# Antibody Fv mutants against a Nonomuraea secreted protein

Target, a secreted protein from Nonomuraea: MIRSSNGAARVGSLRRVLATAANSALLAAVAATVTSTPVSAASASAACTWRTVETRNFASNNAWLKLKVNGCGKVYMQAWWPPNKKFKCSIYSESGQKLNSFTVNANGCTSNEISVGSKKVYAHVWVTDLYTGKFLATANTSFYRAD

Starting Fv, numbered sequentially along each chain: VH: QVQLQESGPGLVAPSQSLSITCTVSGFSLTSSIINWVRQPPGKGLEWLGMIENNGLKIYNSALKSRLSISKDNSKSQVFLKMNSLHTDDTARYYCARLESNSMEYWGQGTTVTVSS VL: DIVLTQSPASLSASVGETVTITCRASGNLYDYLAWYQQKQGKSPQLLVYYVGRLADGVPSRFSGSGSGTQYSLKINSLQPDDFGSYYCQHFDDPLTFGGGTKLEIK

A model of the two together, with the target as the first chain:
Amino acid sequence: MIRSSNGAARVGSLRRVLATAANSALLAAVAATVTSTPVSAASASAACTWRTVETRNFASNNAWLKLKVNGCGKVYMQAWWPPNKKFKCSIYSESGQKLNSFTVNANGCTSNEISVGSKKVYAHVWVTDLYTGKFLATANTSFYRAD
Amino acid sequence: QVQLQESGPGLVAPSQSLSITCTVSGFSLTSSIINWVRQPPGKGLEWLGMIENNGLKIYNSALKSRLSISKDNSKSQVFLKMNSLHTDDTARYYCARLESNSMEYWGQGTTVTVSS
Amino acid sequence: DIVLTQSPASLSASVGETVTITCRASGNLYDYLAWYQQKQGKSPQLLVYYVGRLADGVPSRFSGSGSGTQYSLKINSLQPDDFGSYYCQHFDDPLTFGGGTKLEIK
């Protein structure tokens, strides 16, 4: 699930006060009807926009790994390879520190969002056949900042 | 036929560096994951680190500051370097190929003694 | 980091006996558990991977079992060739070995 941090709902139909189309007619309507442009509210939940900084296809393009950042120092990762596999999914700093790691038996994985500040990070996935225990593939992204 | 063979210096002085080469045959390093494991005399197995098929390196966190793993795919060689040796680094050193989330193929190991 | 605790640390047994070695983990291993045999002076050899799957060439008198944090290796009808050390291993980053179990002839 992607957080939606794009702006508050717009104040729709709030319009600049425009004089009638004739133009030369009086714009002396003095009391504003509300002369406001639609505005996005600046709020404590500043607009941080999630985007995918890398999609890494692997396993002969049958699988993918994504790293997502919000521009405000948060990241998460996803991977996908149906049907059911064992996924070991991780986010590391550039220095190799494990920042998040988890294992799931599913068609893919989605990590929690984590705060990484200004660190460069990468996503890593290790995929095992859920039933045979065979290693299938591993992949990782390049390094990215989230801020 | 999968084979791994370690080659090391035998005897090394404390504070010096250790370099061990793992030469592989019967498979390509571009599709394989190679691990380093050591075993001090009379003691258990200790994992040191791995190098993945694409060159990503993962190290034992307790030893990370002293370890470097690298490879040359064209020469079928994987290298272990360990700095600032202590007598506790005396061990038999193995390289092994990972499959099935475990090490199915091991080298014979090479003994390194760290002694003044 | 996961800690693997093997028990017993050493064990004496006679040919023909059945023995069980245990590996307890400090957290869920998600079936990433393998067993190795090491004979004196030799490299380790994989016996069992993914909890209970036998490696190629391993006789069926070896069996692995367990789930979660508790795992076992059972050796039925011990043969002279079975004496040596046994290690459990969990795959994670880092990869982790248990402390070992030495199986000696009585």

All structures and binding effects described here are computed predictions rather than measurements.

## Loops facing the target strands

The first mutant, heavy-chain p.Leu98Ile/p.Asn101Tyr/p.Ser102Tyr with light-chain p.Tyr32Trp, ranks worse than the parent sequence, which is retained. In the parent, heavy-chain Leu98 rests against target Trp126, heavy-chain Asn101 hydrogen-bonds to target Trp126 and Thr128, and light-chain Tyr32 contacts target Lys86 and Thr128. Larger rings may crowd this patch, but the mutant cannot be placed reliably.

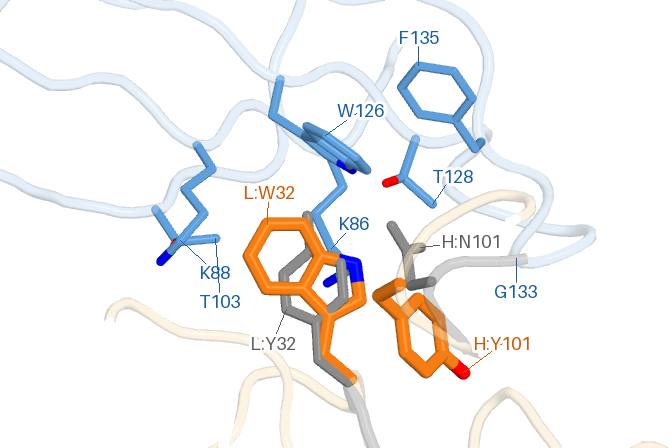
Light-chain p.Tyr32Trp and heavy-chain p.Asn101Tyr overlaid on the parent pose near target Lys86, Trp126 and Thr128, with old side chains gray, new ones orange and target residues blue. Each close-up shows one of several predicted models, with close polar atoms joined by dashes; only those that persist from model to model count as bonds in the text.

With heavy-chain p.Glu52Tyr/p.Ser100Thr, predicted binding is greatly reduced. Heavy-chain Glu52 originally hydrogen-bonds to target His124 and Thr138, while heavy-chain Ser100 only grazes the surface. No dependable pose emerges, possibly because tyrosine cannot reproduce the carboxylate's bonds.

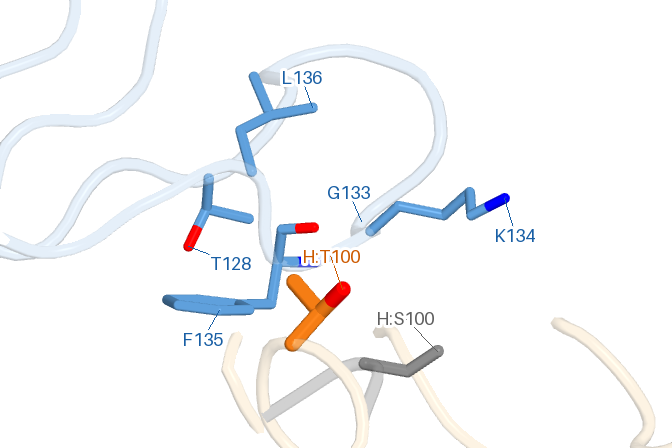
Heavy-chain p.Ser100Thr overlaid on the parent pose near target Gly133, Lys134 and Phe135.

The modelled interface deteriorates sharply with heavy-chain p.Asn101Asp and light-chain p.Tyr30Arg. Aspartate lacks the donor group of the asparagine that bonds to target Trp126 and Thr128. Arginine brings positive charge to a position whose backbone bonds to target Lys86. Either could contribute, although the new contacts are uncertain.

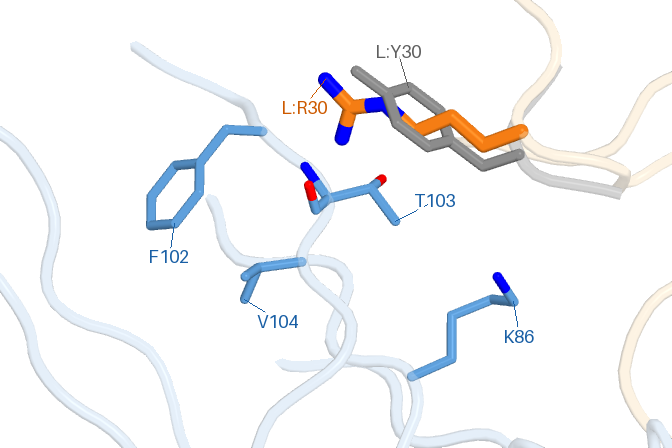
Light-chain p.Tyr30Arg overlaid on the parent pose near target Lys86 and Thr103.

Light-chain p.Tyr32Met/p.Tyr50Trp/p.Phe91Tyr/p.Asp92Gly ranks far worse. The three original rings lie against target residues including Lys86, Lys88 and Trp126, and light-chain Asp92 forms salt bridges with target Lys88 and Lys98. Reshaping that packing while removing the charge may explain why no clear binding mode is found.

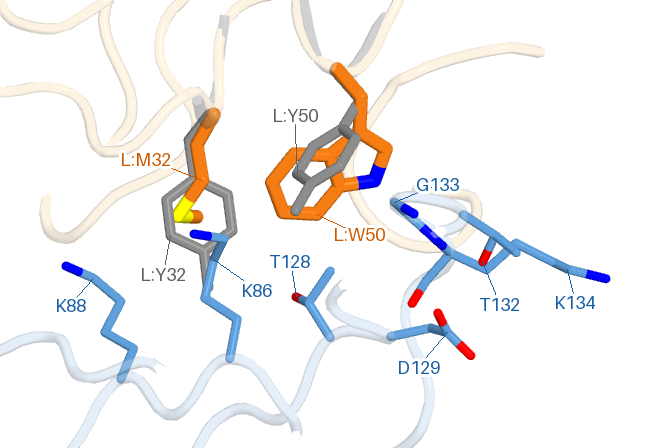
Light-chain p.Tyr32Met/p.Tyr50Trp overlaid on the parent pose near target Lys86, Thr128 and Gly133.

Combining heavy-chain p.Ile33Asp/p.Leu56Val with light-chain p.Tyr32Trp/p.Tyr50His makes the modelled interaction much weaker. In the parent, heavy-chain Ile33 covers target Trp126 and Phe135, and heavy-chain Leu56 meets target Tyr122, His124 and Asn140. The mutant's placement is unresolved, but burying a carboxylate against aromatic rings is one plausible cost.

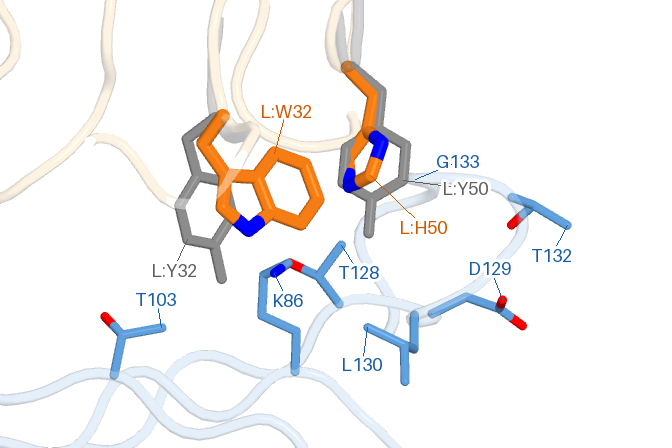
Light-chain p.Tyr32Trp/p.Tyr50His overlaid on the parent pose near target Lys86, Thr128 and Leu130.

Heavy-chain p.Asn54Tyr with light-chain p.Asp93Trp ranks far worse. Heavy-chain Asn54 originally hydrogen-bonds to target Asn140, while light-chain Asp93 bonds to target Tyr92 and forms a salt bridge with target Lys98. Bulky rings may fit these polar sites poorly, though the pose is too uncertain to tell.

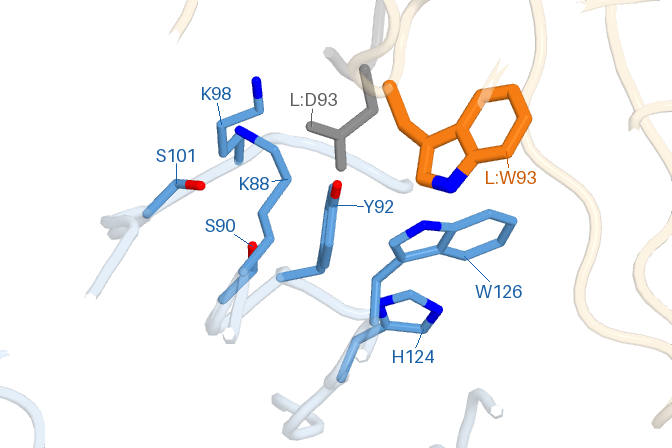
Light-chain p.Asp93Trp with target Lys88, Tyr92 and Lys98.

## Heavy-chain CDR2 and the light-chain acidic residues

For heavy-chain p.Asn54Asp/p.Leu56Arg with light-chain p.Tyr30Asp/p.Leu95Arg, predicted binding is improved, and this mutant becomes the parent sequence. Heavy-chain Asp54 preserves the hydrogen bond to target Asn140. Heavy-chain Arg56 still lies along target Tyr122 and Asn140, but trades His124 for Phe143 and a bond to the Thr141 backbone. Its long aliphatic stem and donor-rich tip appear to suit this mixed surface.

Light-chain Asp30 keeps the backbone bond to target Lys86, whose charge it may complement, and adds a hydrogen bond to target Thr103. Light-chain Arg95 only brushes target Trp126. Elsewhere, heavy-chain Glu52 gains a bond to target Asn140, heavy-chain Leu98 and Asn101 reach target Phe135, and light-chain Tyr32 releases target Thr128. No single mutation can be credited.

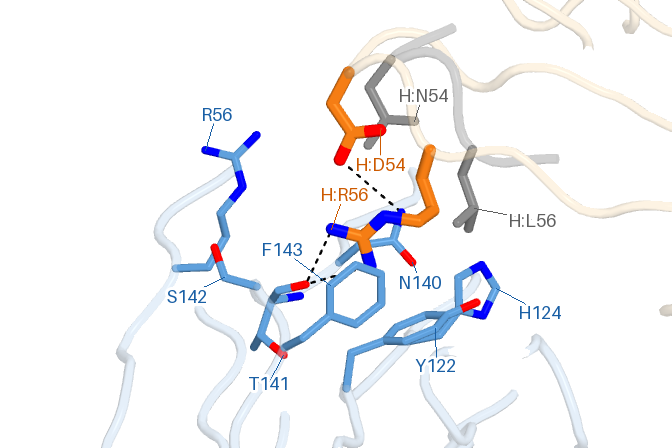
Heavy-chain p.Asn54Asp/p.Leu56Arg with target Tyr122, Asn140, Thr141 and Phe143.

Heavy-chain p.Glu52Ser with light-chain p.Asp93Asn ranks far worse than this new parent. Serine is probably too short to replace the glutamate's bonds to target His124 and Asn140, and neutral asparagine cannot keep the salt bridge to target Lys98. No reliable pose is available to separate these effects.

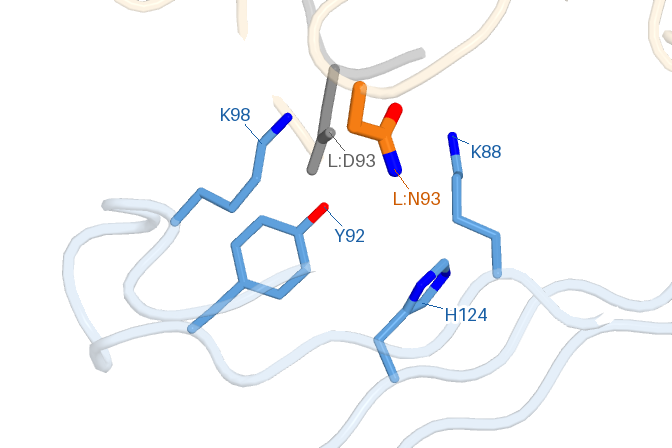
Light-chain p.Asp93Asn overlaid on the parent pose near target Tyr92 and Lys98.

## The aromatic patch and neighboring lysines

The modelled interface improves with heavy-chain p.Leu98Ile/p.Met103Leu, and both mutations join the parent sequence. Heavy-chain Ile98 stays against target Trp126 but loses Phe135, while neither residue at heavy-chain position 103 makes a persistent target contact. Light-chain Arg53 gains a bond to the target Thr132 backbone, and light-chain Asp93 gains packing against target Lys98. The mutated residues' own contacts do not explain the improvement. Since p.Leu98Ile also appears in the first mutant, the accompanying changes evidently matter.

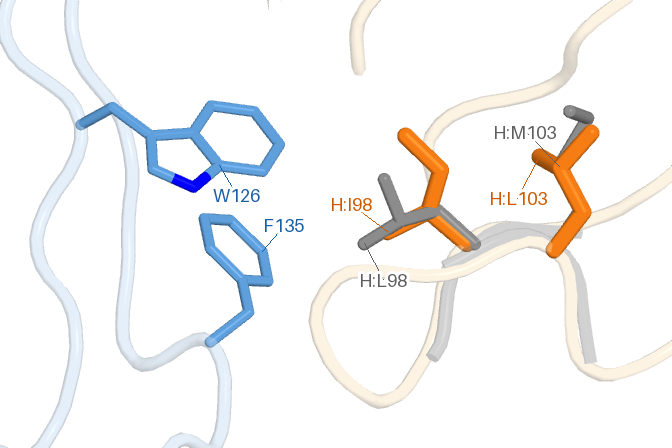
Heavy-chain p.Leu98Ile/p.Met103Leu with target Trp126 and Phe135.

Heavy-chain p.Ile33Lys with light-chain p.Tyr32Asn/p.Tyr49Leu/p.Asp92Ala greatly reduces predicted binding. The parent's light-chain Tyr32, Tyr49 and Asp92 engage target Lys86, Lys134 and Lys88, respectively. Replacing these lysine partners and putting a charge beside target Trp126 and Phe135 may together explain the lack of a well-defined complex.

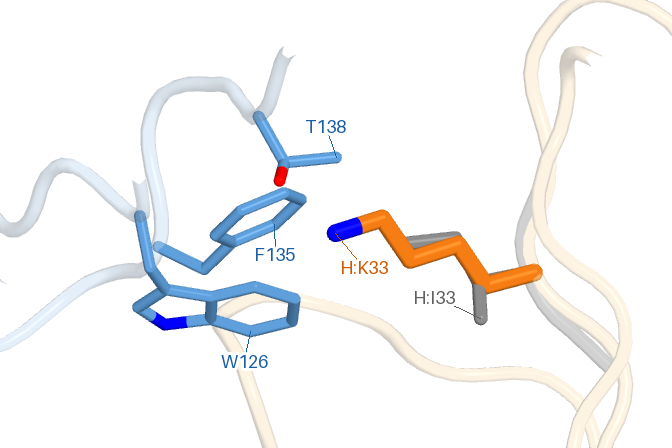
Heavy-chain p.Ile33Lys overlaid on the parent pose near target Trp126 and Phe135.

With heavy-chain p.Ser100Val and light-chain p.Asp30Gly/p.Tyr49Phe/p.Asp92Glu, the modelled interaction gets much weaker. The Fv adopts a different pose, with heavy-chain Val100 on target Trp64 and light-chain Phe49 on target Tyr76. Light-chain positions 30 and 92, previously engaging target Lys86 and Lys88, make no lasting contact. Altered polar anchors, including the missing hydroxyl for target Lys134, may permit the shift.

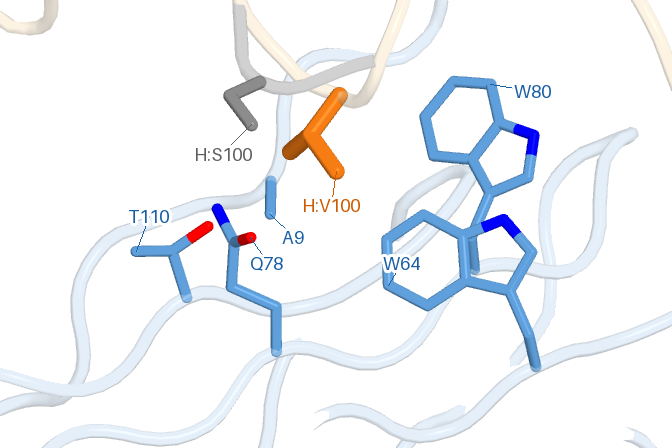
Heavy-chain p.Ser100Val near target Trp64, Gln78 and Trp80, with the parent overlaid on the mutant pose.

Heavy-chain p.Ile33Val/p.Asn53Ser with light-chain p.Tyr50Asn/p.Asp92Thr ranks far worse. Both new heavy-chain residues keep their predecessors' contacts. Light-chain Asn50 bonds to the target Gly133 backbone but loses the ring's packing and the bond to target Lys86. Light-chain Thr92 exchanges the salt bridge to target Lys88 for a bond from its backbone to target Lys98. These losses, with rearranged heavy-chain bonding around target Asn140 and Thr141, probably outweigh the new contacts.

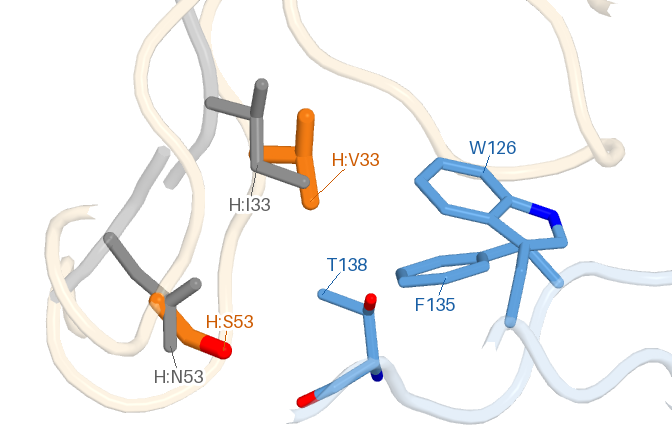
Heavy-chain p.Ile33Val/p.Asn53Ser with target Trp126, Phe135 and Thr138.

## The target loops around Gly133 and Thr141

Predicted binding is sharply reduced by heavy-chain p.Arg56Gln with light-chain p.Arg53Lys. Heavy-chain Gln56 adds a bond to target Tyr122 but no longer reaches Thr141 or Phe143. Light-chain Lys53 keeps the bond to the target Tyr131 backbone but loses Thr132, and light-chain Tyr50 loses its bond to target Lys86. Arginine's reach and multiple donors seem useful at one or both sites.

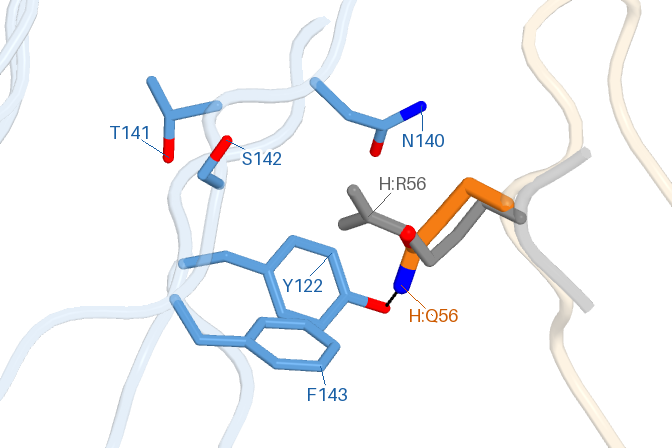
Heavy-chain p.Arg56Gln with target Tyr122, Asn140, Thr141 and Phe143.

Heavy-chain p.Glu99Val/p.Ser100Gln ranks worse. Both positions only skim the region around target Phe135, before and after, so their contacts offer little explanation. The effect may be indirect: heavy-chain Arg56 moves from target Thr141 and Phe143 to bond with target Tyr92, Tyr122 and His124, and light-chain Tyr49 loses its bond to target Lys134.

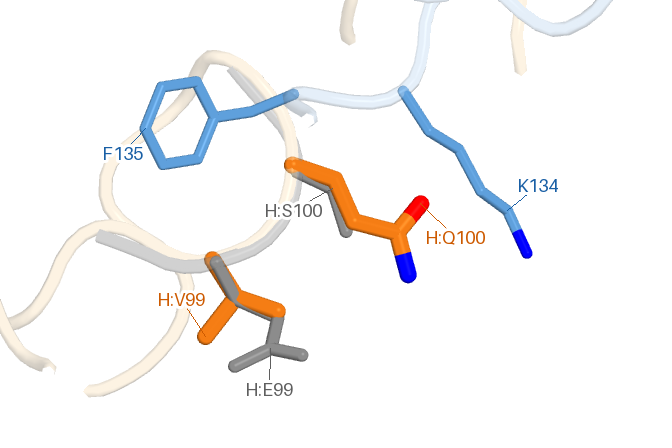
Heavy-chain p.Glu99Val/p.Ser100Gln with target Lys134 and Phe135.

With light-chain p.Asn28Gly/p.Tyr49Asn/p.Tyr50Phe/p.Phe91Tyr, the modelled interface deteriorates greatly. Light-chain Phe50 preserves packing against target Lys86, Thr128 and Gly133 but lacks the hydroxyl for bonding to Lys86. Light-chain Asn49 loses the bond to target Lys134. The other two positions make little or no contact either way, suggesting that the lost hydroxyls matter, though neither is tested alone.

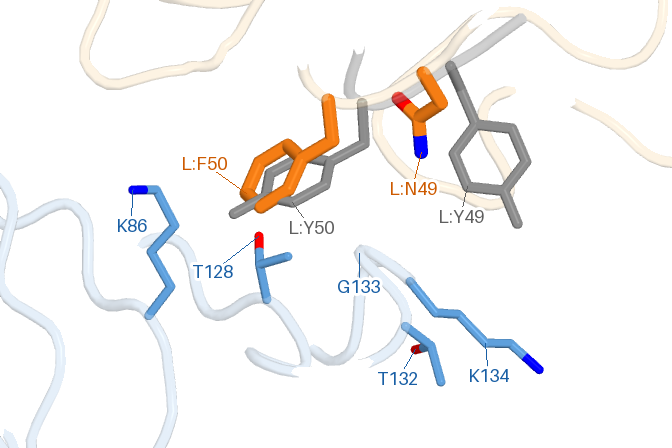
Light-chain p.Tyr49Asn/p.Tyr50Phe with target Lys86, Gly133 and Lys134.

Heavy-chain p.Ile98Tyr with light-chain p.Tyr32Met/p.Tyr50Phe/p.Arg95Leu ranks far worse. Tyrosine may be too large for the isoleucine's place against target Trp126, and both light-chain tyrosines contacting target Lys86 are replaced. Without a trustworthy pose, the cause remains open.

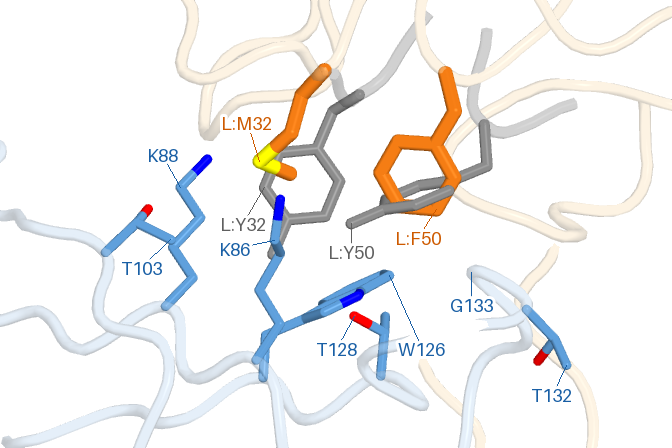
Light-chain p.Tyr32Met/p.Tyr50Phe with target Lys86, Thr128 and Gly133.

## The whole interface

The best design carries heavy-chain p.Asn54Asp/p.Leu56Arg/p.Leu98Ile/p.Met103Leu and light-chain p.Tyr30Asp/p.Leu95Arg. It ranks far better than the starting Fv, and its interface is predicted with confidence.

Final sequence: VH: QVQLQESGPGLVAPSQSLSITCTVSGFSLTSSIINWVRQPPGKGLEWLGMIENDGRKIYNSALKSRLSISKDNSKSQVFLKMNSLHTDDTARYYCARIESNSLEYWGQGTTVTVSS VL: DIVLTQSPASLSASVGETVTITCRASGNLDDYLAWYQQKQGKSPQLLVYYVGRLADGVPSRFSGSGSGTQYSLKINSLQPDDFGSYYCQHFDDPRTFGGGTKLEIK

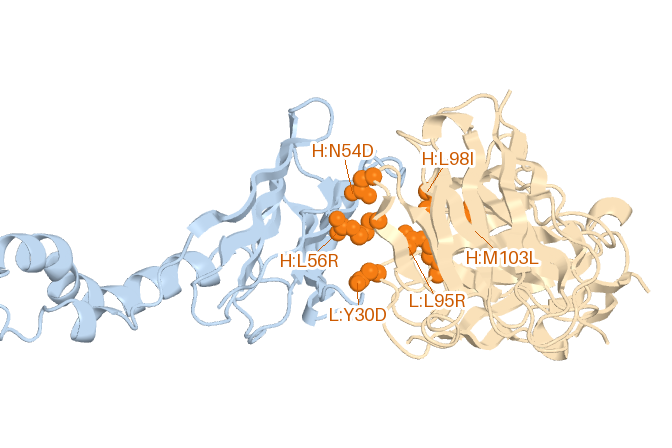
The final complex, with the target pale blue, the binder pale orange and side chains differing from the start as orange spheres.

On the heavy chain, the predictions favor aliphatic side chains at positions 33 and 98 against the target's Trp126 and Phe135 patch, with Asn101 supplying hydrogen bonds alongside. Heavy-chain Glu52 and Asp54 provide acceptors for target Asn140, and heavy-chain Arg56 spans target Tyr122, Phe143 and the Thr141 backbone.

On the light chain, they favor aspartates at positions 30, 92 and 93, facing target Lys86, Lys88 and Lys98. Light-chain tyrosines at 32 and 50 meet target Lys86, light-chain Tyr49 bonds to target Lys134, and light-chain Arg53 holds the backbone of target Tyr131 and Thr132.

The predictions disfavor charge at heavy-chain position 33, bulky rings in place of small polar contacts, and loss of the contacting carboxylates, arginines or light-chain Tyr49 and Tyr50 hydroxyls. Because every mutant combines several mutations, each of these positional preferences remains an inference.